Researcher: The target's signature residue is the serine of its Asp-Ser-Leu motif, where acyl carrier proteins hold their phosphopantetheine arm. This one comes from Streptosporangiales.

Target sequence: MAEPRLTYEELAEIVARCTGVTVEPAALEPPTVRFEELDVDSLGVLSIVAELERRHRLVLGPDAEDTTTPRELLNLVNDLAANGE

Starting minibinder: NKKKKKKKLKRRYKYRIKKLEKFLKKFAKEKKKGKEKIEDIVDKISKVFPNLSPEQRKEIYDLLKALDDEDADDEKVEEIISALLDILKKLAN

Modeller: All structures and binding effects here are predicted from modelled interfaces, not measured. Each variant edits the template, the best binder so far, and is compared with it.

Researcher: What do Arg16 to Leu, in the binder's first helix, and Lys44 to Met, in its second, do to affinity?

Modeller: They lower predicted affinity. Leu16 meets target Leu46 but gives up salt bridges to Glu53 and Glu65, while Met44 keeps lysine's contacts with target Thr19, Leu43 and Ser47. The lost bridges are a plausible cause, though the edits aren't separated.

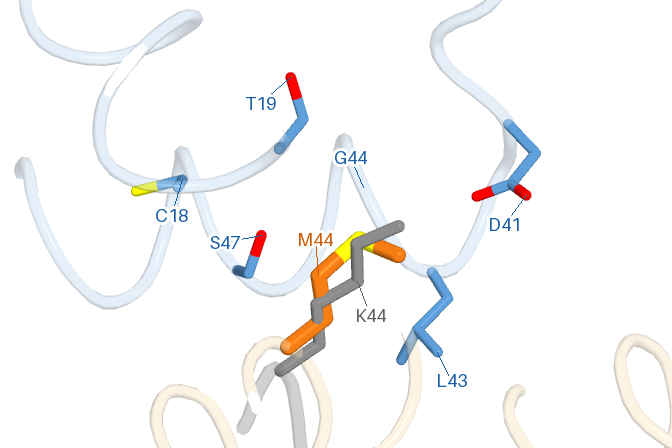
Lys44 to Met near target Thr19, Leu43 and Ser47, with the old side chain gray, the new one orange and target residues blue. Only one of the repeated predictions is pictured each time, with dashes for its possible hydrogen bonds; the text counts only contacts that most of the models share.

Researcher: Does Val48 to Ile, in the second helix, improve binding?

Modeller: No, predicted binding stays about the same. The larger side chain adds target Leu43 to its contacts with Leu46 and Ser47, but binder Ile45 loses touch with Leu43, perhaps offsetting that.

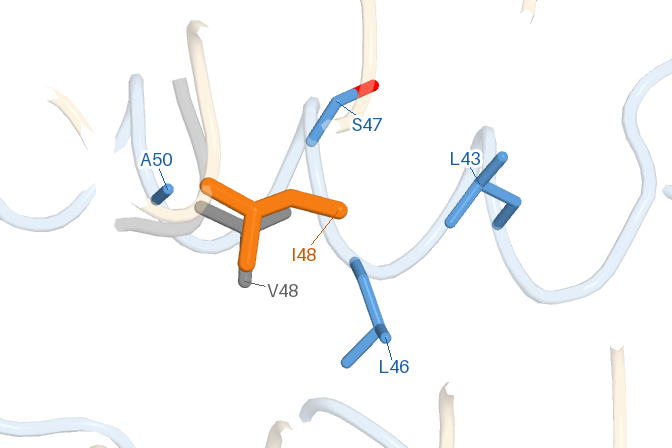
Val48 to Ile near target Leu43, Leu46 and Ser47.

Researcher: How does Arg16 to Phe fare against the template?

Modeller: Far worse in the predictions, with no reliable binding arrangement. An uncharged ring cannot replace arginine's salt bridges to target Glu53 and Glu65.

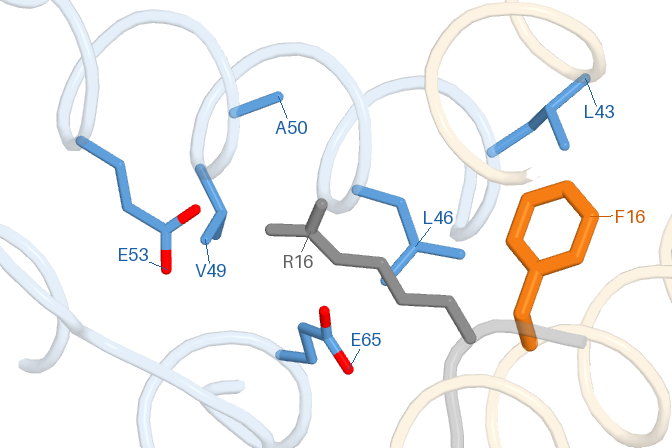
Arg16 to Phe near target Glu53 and Glu65.

Researcher: What is the effect of Arg12 to His, in the first helix, with Lys44 to Gln?

Modeller: Predicted affinity holds steady. His12 trades a salt bridge with target Glu53 for a hydrogen bond to Glu65. Gln44 loses target Thr19 but stays against Leu43 and Ser47.

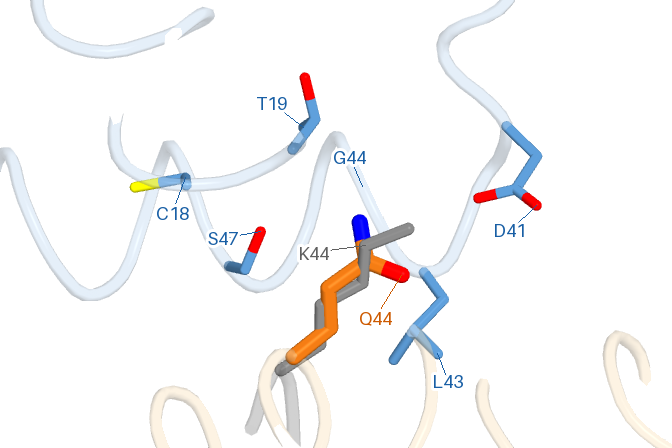
Lys44 to Gln near target Thr19, Leu43 and Ser47.

Researcher: Does Lys47 to Ile, in the second helix, help?

Modeller: Yes, predicted binding goes up, and this becomes the template. Both side chains rest on target Cys18 and Ser47, so the contacts alone don't explain it. A branched hydrocarbon may suit that uncharged patch better than flexible, charged lysine.

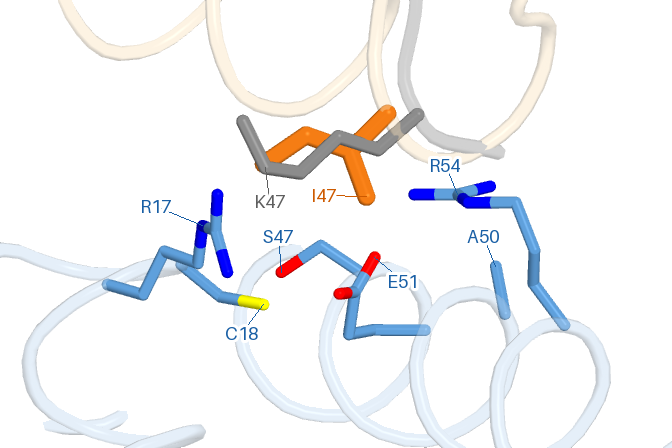
Lys47 to Ile near target Cys18 and Ser47.

Researcher: How does Ile47 to Ser compare?

Modeller: It is predicted to fare far worse. Position 47 gains a backbone hydrogen bond to target Arg54 but leaves Cys18 and Ser47, and binder Lys44 also loses that serine. The new side chain is probably too small to cover the patch.

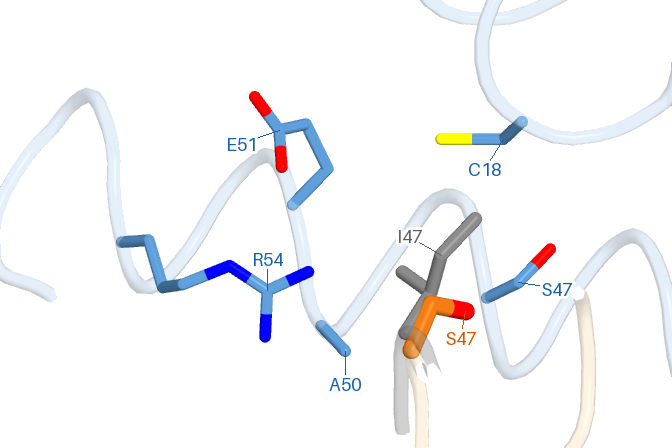
Ile47 to Ser near target Cys18, Ser47 and Arg54.

Researcher: What does Phe23 to Leu, in the first helix, do?

Modeller: It lowers predicted affinity. Leucine still meets target Leu43 and adds Ser42, the motif serine, so no contact partner is lost. The broad aromatic ring may simply cover Leu43 better.

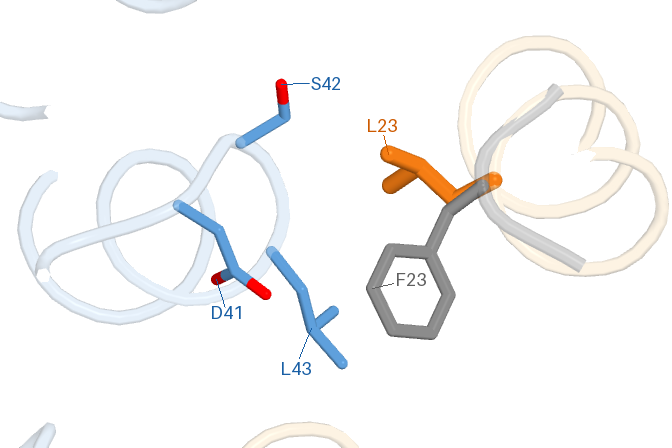
Phe23 to Leu near target Ser42 and Leu43.

Researcher: Do Leu20 to Trp and Ile45 to Trp, one in each helix, strengthen binding?

Modeller: No, predicted binding is far worse, and the complex has no convincing fit. In the template, Leu20 grazes target Leu43 and Ile45 rests against it. Tryptophans may crowd that spot or disturb the binder's fold, but neither can be blamed individually.

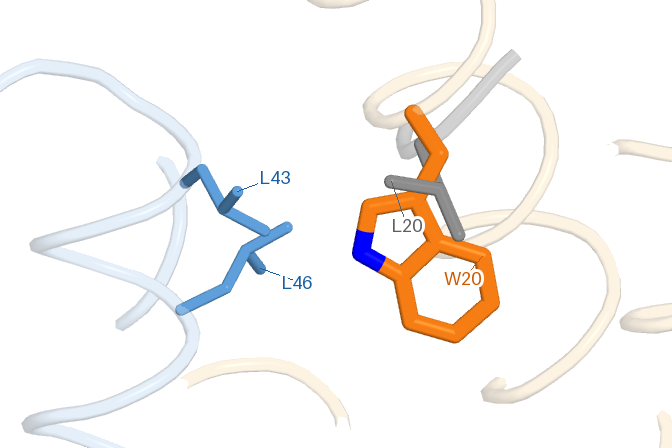
Leu20 to Trp near target Leu43 and Leu46.

Researcher: How does Arg12 to Tyr fare?

Modeller: About equally in the model. Tyrosine gives up the salt bridge to target Glu53, hydrogen-bonds to Glu53, Glu65 and the Gly61 backbone, and lies along Val59 and Pro62. A richer set of contacts need not mean a better design.

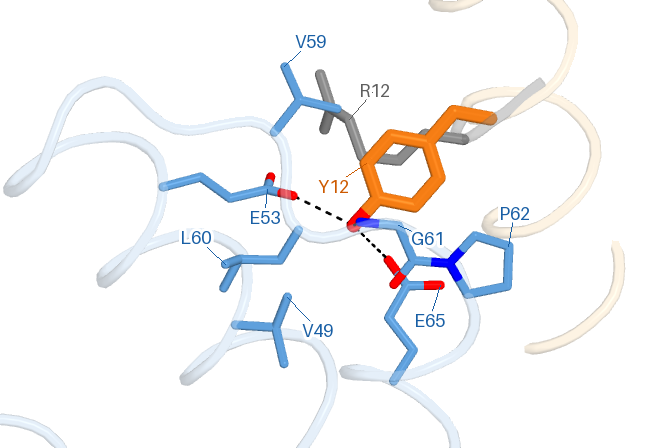
Arg12 to Tyr near target Glu53, Val59, Gly61, Pro62 and Glu65.

Researcher: What happens to affinity with Phe23 to Thr and Ile47 to Met?

Modeller: It is predicted to fall. Thr23 only brushes target Leu43, which the ring pressed against, while Met47 keeps target Cys18 and Ser47. That points toward position 23, as leucine there does, without clearing methionine.

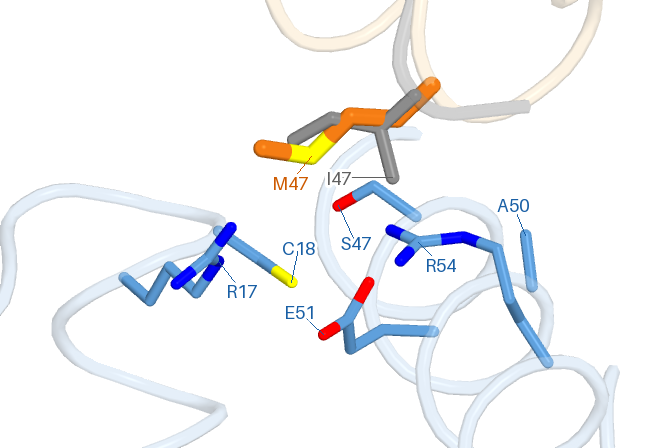
Ile47 to Met near target Cys18 and Ser47.

Researcher: Does Pro50 to Asp, in the loop after the second helix, improve binding?

Modeller: No, predicted binding is about the same. A glancing contact with target Arg54 becomes a salt bridge, but at the interface's edge, competition from water may leave it worth little.

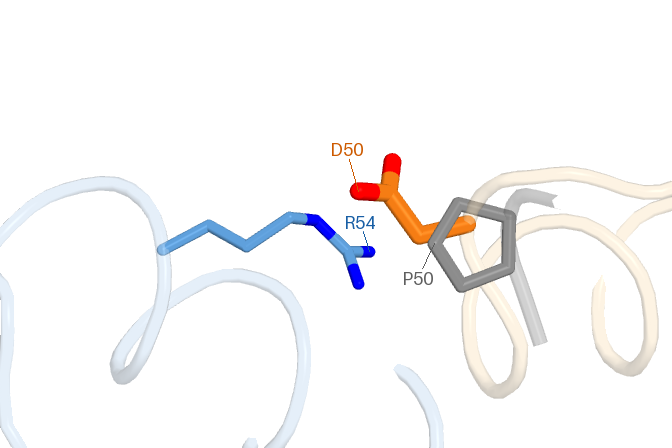
Pro50 to Asp near target Arg54.

Researcher: How does Arg16 to Phe fare now that the template has Ile47?

Modeller: Far worse again, with no dependable predicted complex. Arginine here touches target Ala50 and bridges Glu53 and Glu65, and Ile47 apparently cannot make up for its removal.

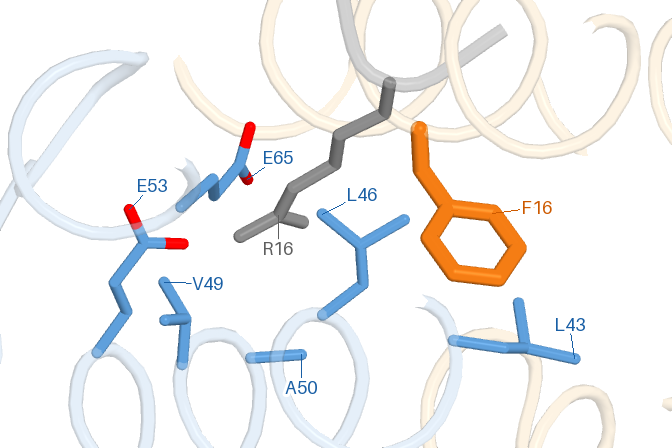
Arg16 to Phe near target Ala50, Glu53 and Glu65.

Researcher: What does Lys44 to Asn do?

Modeller: It lowers predicted affinity. Asparagine keeps target Leu43 and Ser47 but loses Thr19, Gly44 and a salt bridge to Asp41. Uncharged glutamine is tolerated alongside His12, so shorter reach may matter more than charge.

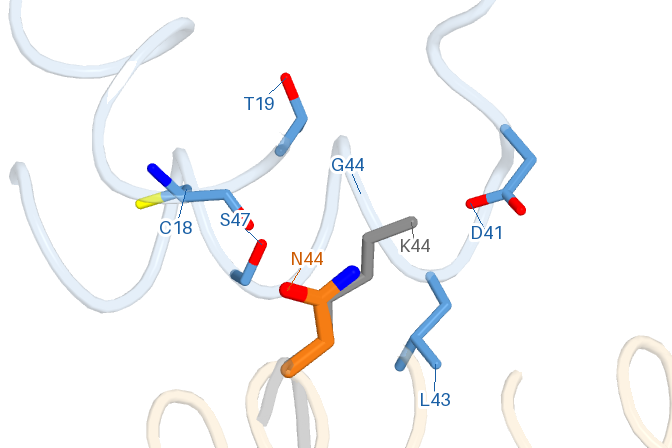
Lys44 to Asn near target Thr19, Asp41, Leu43, Gly44 and Ser47.

Researcher: Does Tyr15 to Arg, in the first helix, help?

Modeller: Yes, predicted binding rises, and the template takes the edit. Arginine stays on target Pro62 and exchanges a hydrogen bond to Asp66 for a salt bridge with Glu65, while binder Lys19 loses its hydrogen bond to that glutamate's backbone. Extra positive charge likely suits this acidic patch.

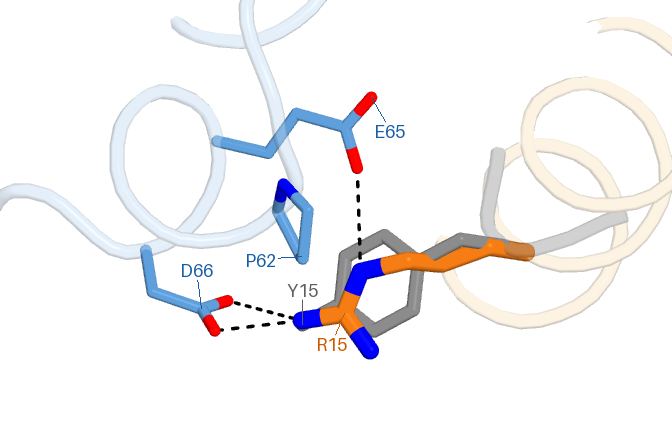
Tyr15 to Arg near target Pro62, Glu65 and Asp66.

Researcher: How does Val48 to Ile compare on this template?

Modeller: About equally, by prediction. It again adds target Leu43, which binder Ile41 now touches too, but the template keeps valine.

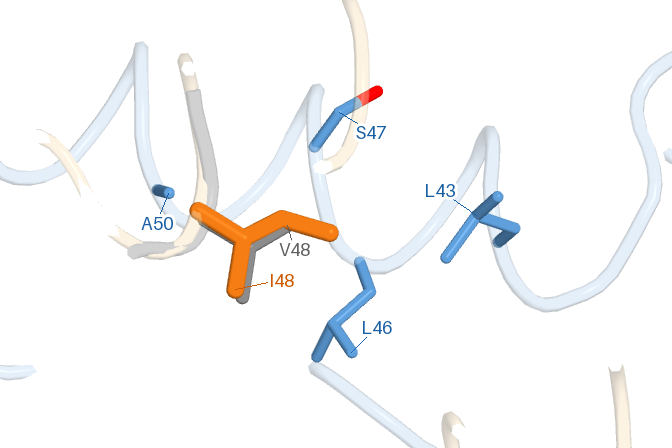
Val48 to Ile near target Leu43, Leu46 and Ser47.

Researcher: What does Lys19 to Arg, in the first helix, do together with Val48 to Ile?

Modeller: The pair raises predicted affinity, and both enter the template. Arg19 keeps lysine's contact with target Leu46 and salt bridge to Asp66, and its broader charged tip also bridges Glu65. Ile48 adds target Leu43 but is neutral alone, so arginine probably supplies the gain, perhaps with its help.

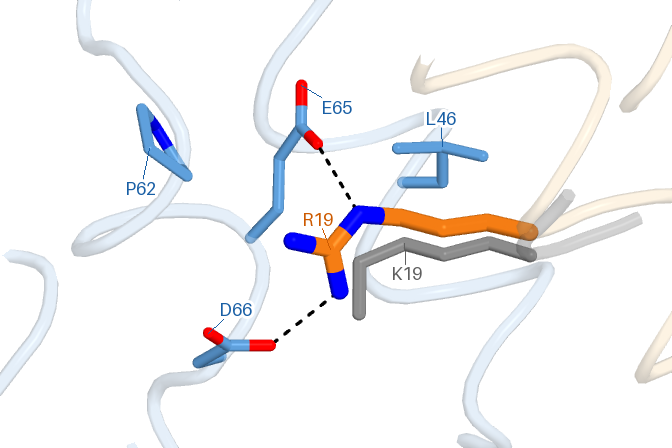
Lys19 to Arg near target Leu46, Glu65 and Asp66.

Researcher: Does Asp40 to Thr, in the second helix, with Lys44 to Gln improve binding?

Modeller: No, predicted binding stays level. Thr40 skims target Thr19, whereas aspartate has no lasting contact. Gln44 loses target Thr19 and Gly44 but hydrogen-bonds to the Cys18 backbone, and binder Lys37 gains a salt bridge to target Asp41.

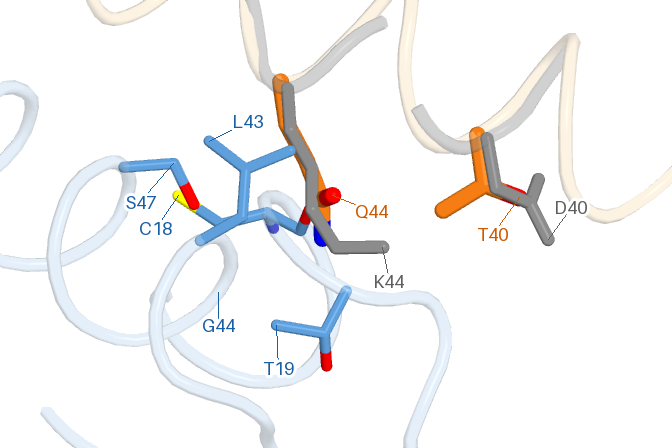
Lys44 to Gln and Asp40 to Thr near target Cys18, Thr19 and Leu43.

Researcher: How does Arg19 to Lys with Lys44 to Gln fare?

Modeller: Worse in the predictions. Lys19 keeps its bridge to target Asp66 but not to Glu65, and Gln44 makes the same exchange as before. Since glutamine is tolerated in other pairings, losing arginine is the likelier cause.

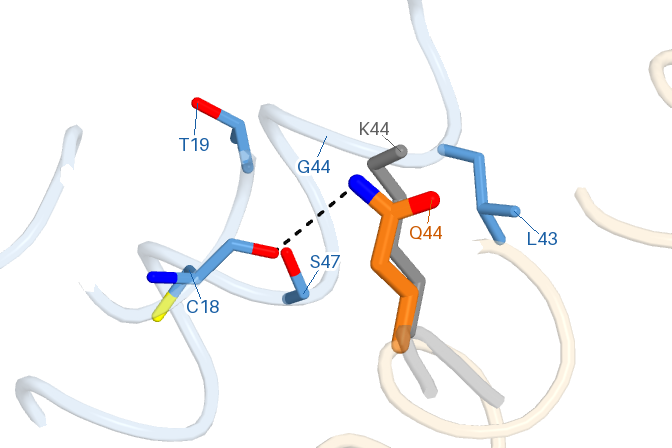
Lys44 to Gln near target Cys18, Thr19, Leu43 and Ser47.

Researcher: Which design is best overall?

Modeller: The one carrying Tyr15 to Arg, Lys19 to Arg, Lys47 to Ile and Val48 to Ile. It is predicted to bind far better than the start, with a confidently modelled interface.

Final sequence: NKKKKKKKLKRRYKRRIKRLEKFLKKFAKEKKKGKEKIEDIVDKISIIFPNLSPEQRKEIYDLLKALDDEDADDEKVEEIISALLDILKKLAN

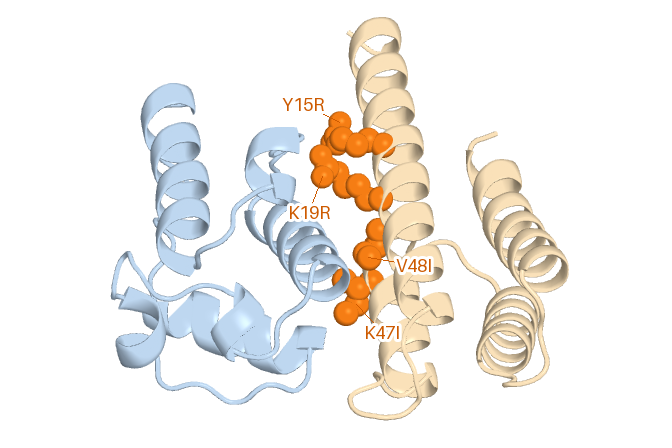
The final complex, with the target pale blue, the binder pale orange and side chains that differ from the start as orange spheres.

Researcher: So what does this target want from a binder?

Modeller: The predictions favor arginines at binder positions 15, 16 and 19, facing target Glu53, Glu65 and Asp66. Position 12 is more forgiving, accepting tyrosine as well as arginine.

On the uncharged surface, they favor Phe23 over target Leu43, Ile47 over Cys18 and Ser47, and valine or isoleucine at 48 against Leu46. Binder position 44 seems to need reach, from lysine or possibly glutamine.

They argue against hydrophobic replacements for Arg16, smaller side chains at 23, asparagine at 44, serine at 47 and paired tryptophans at 20 and 45.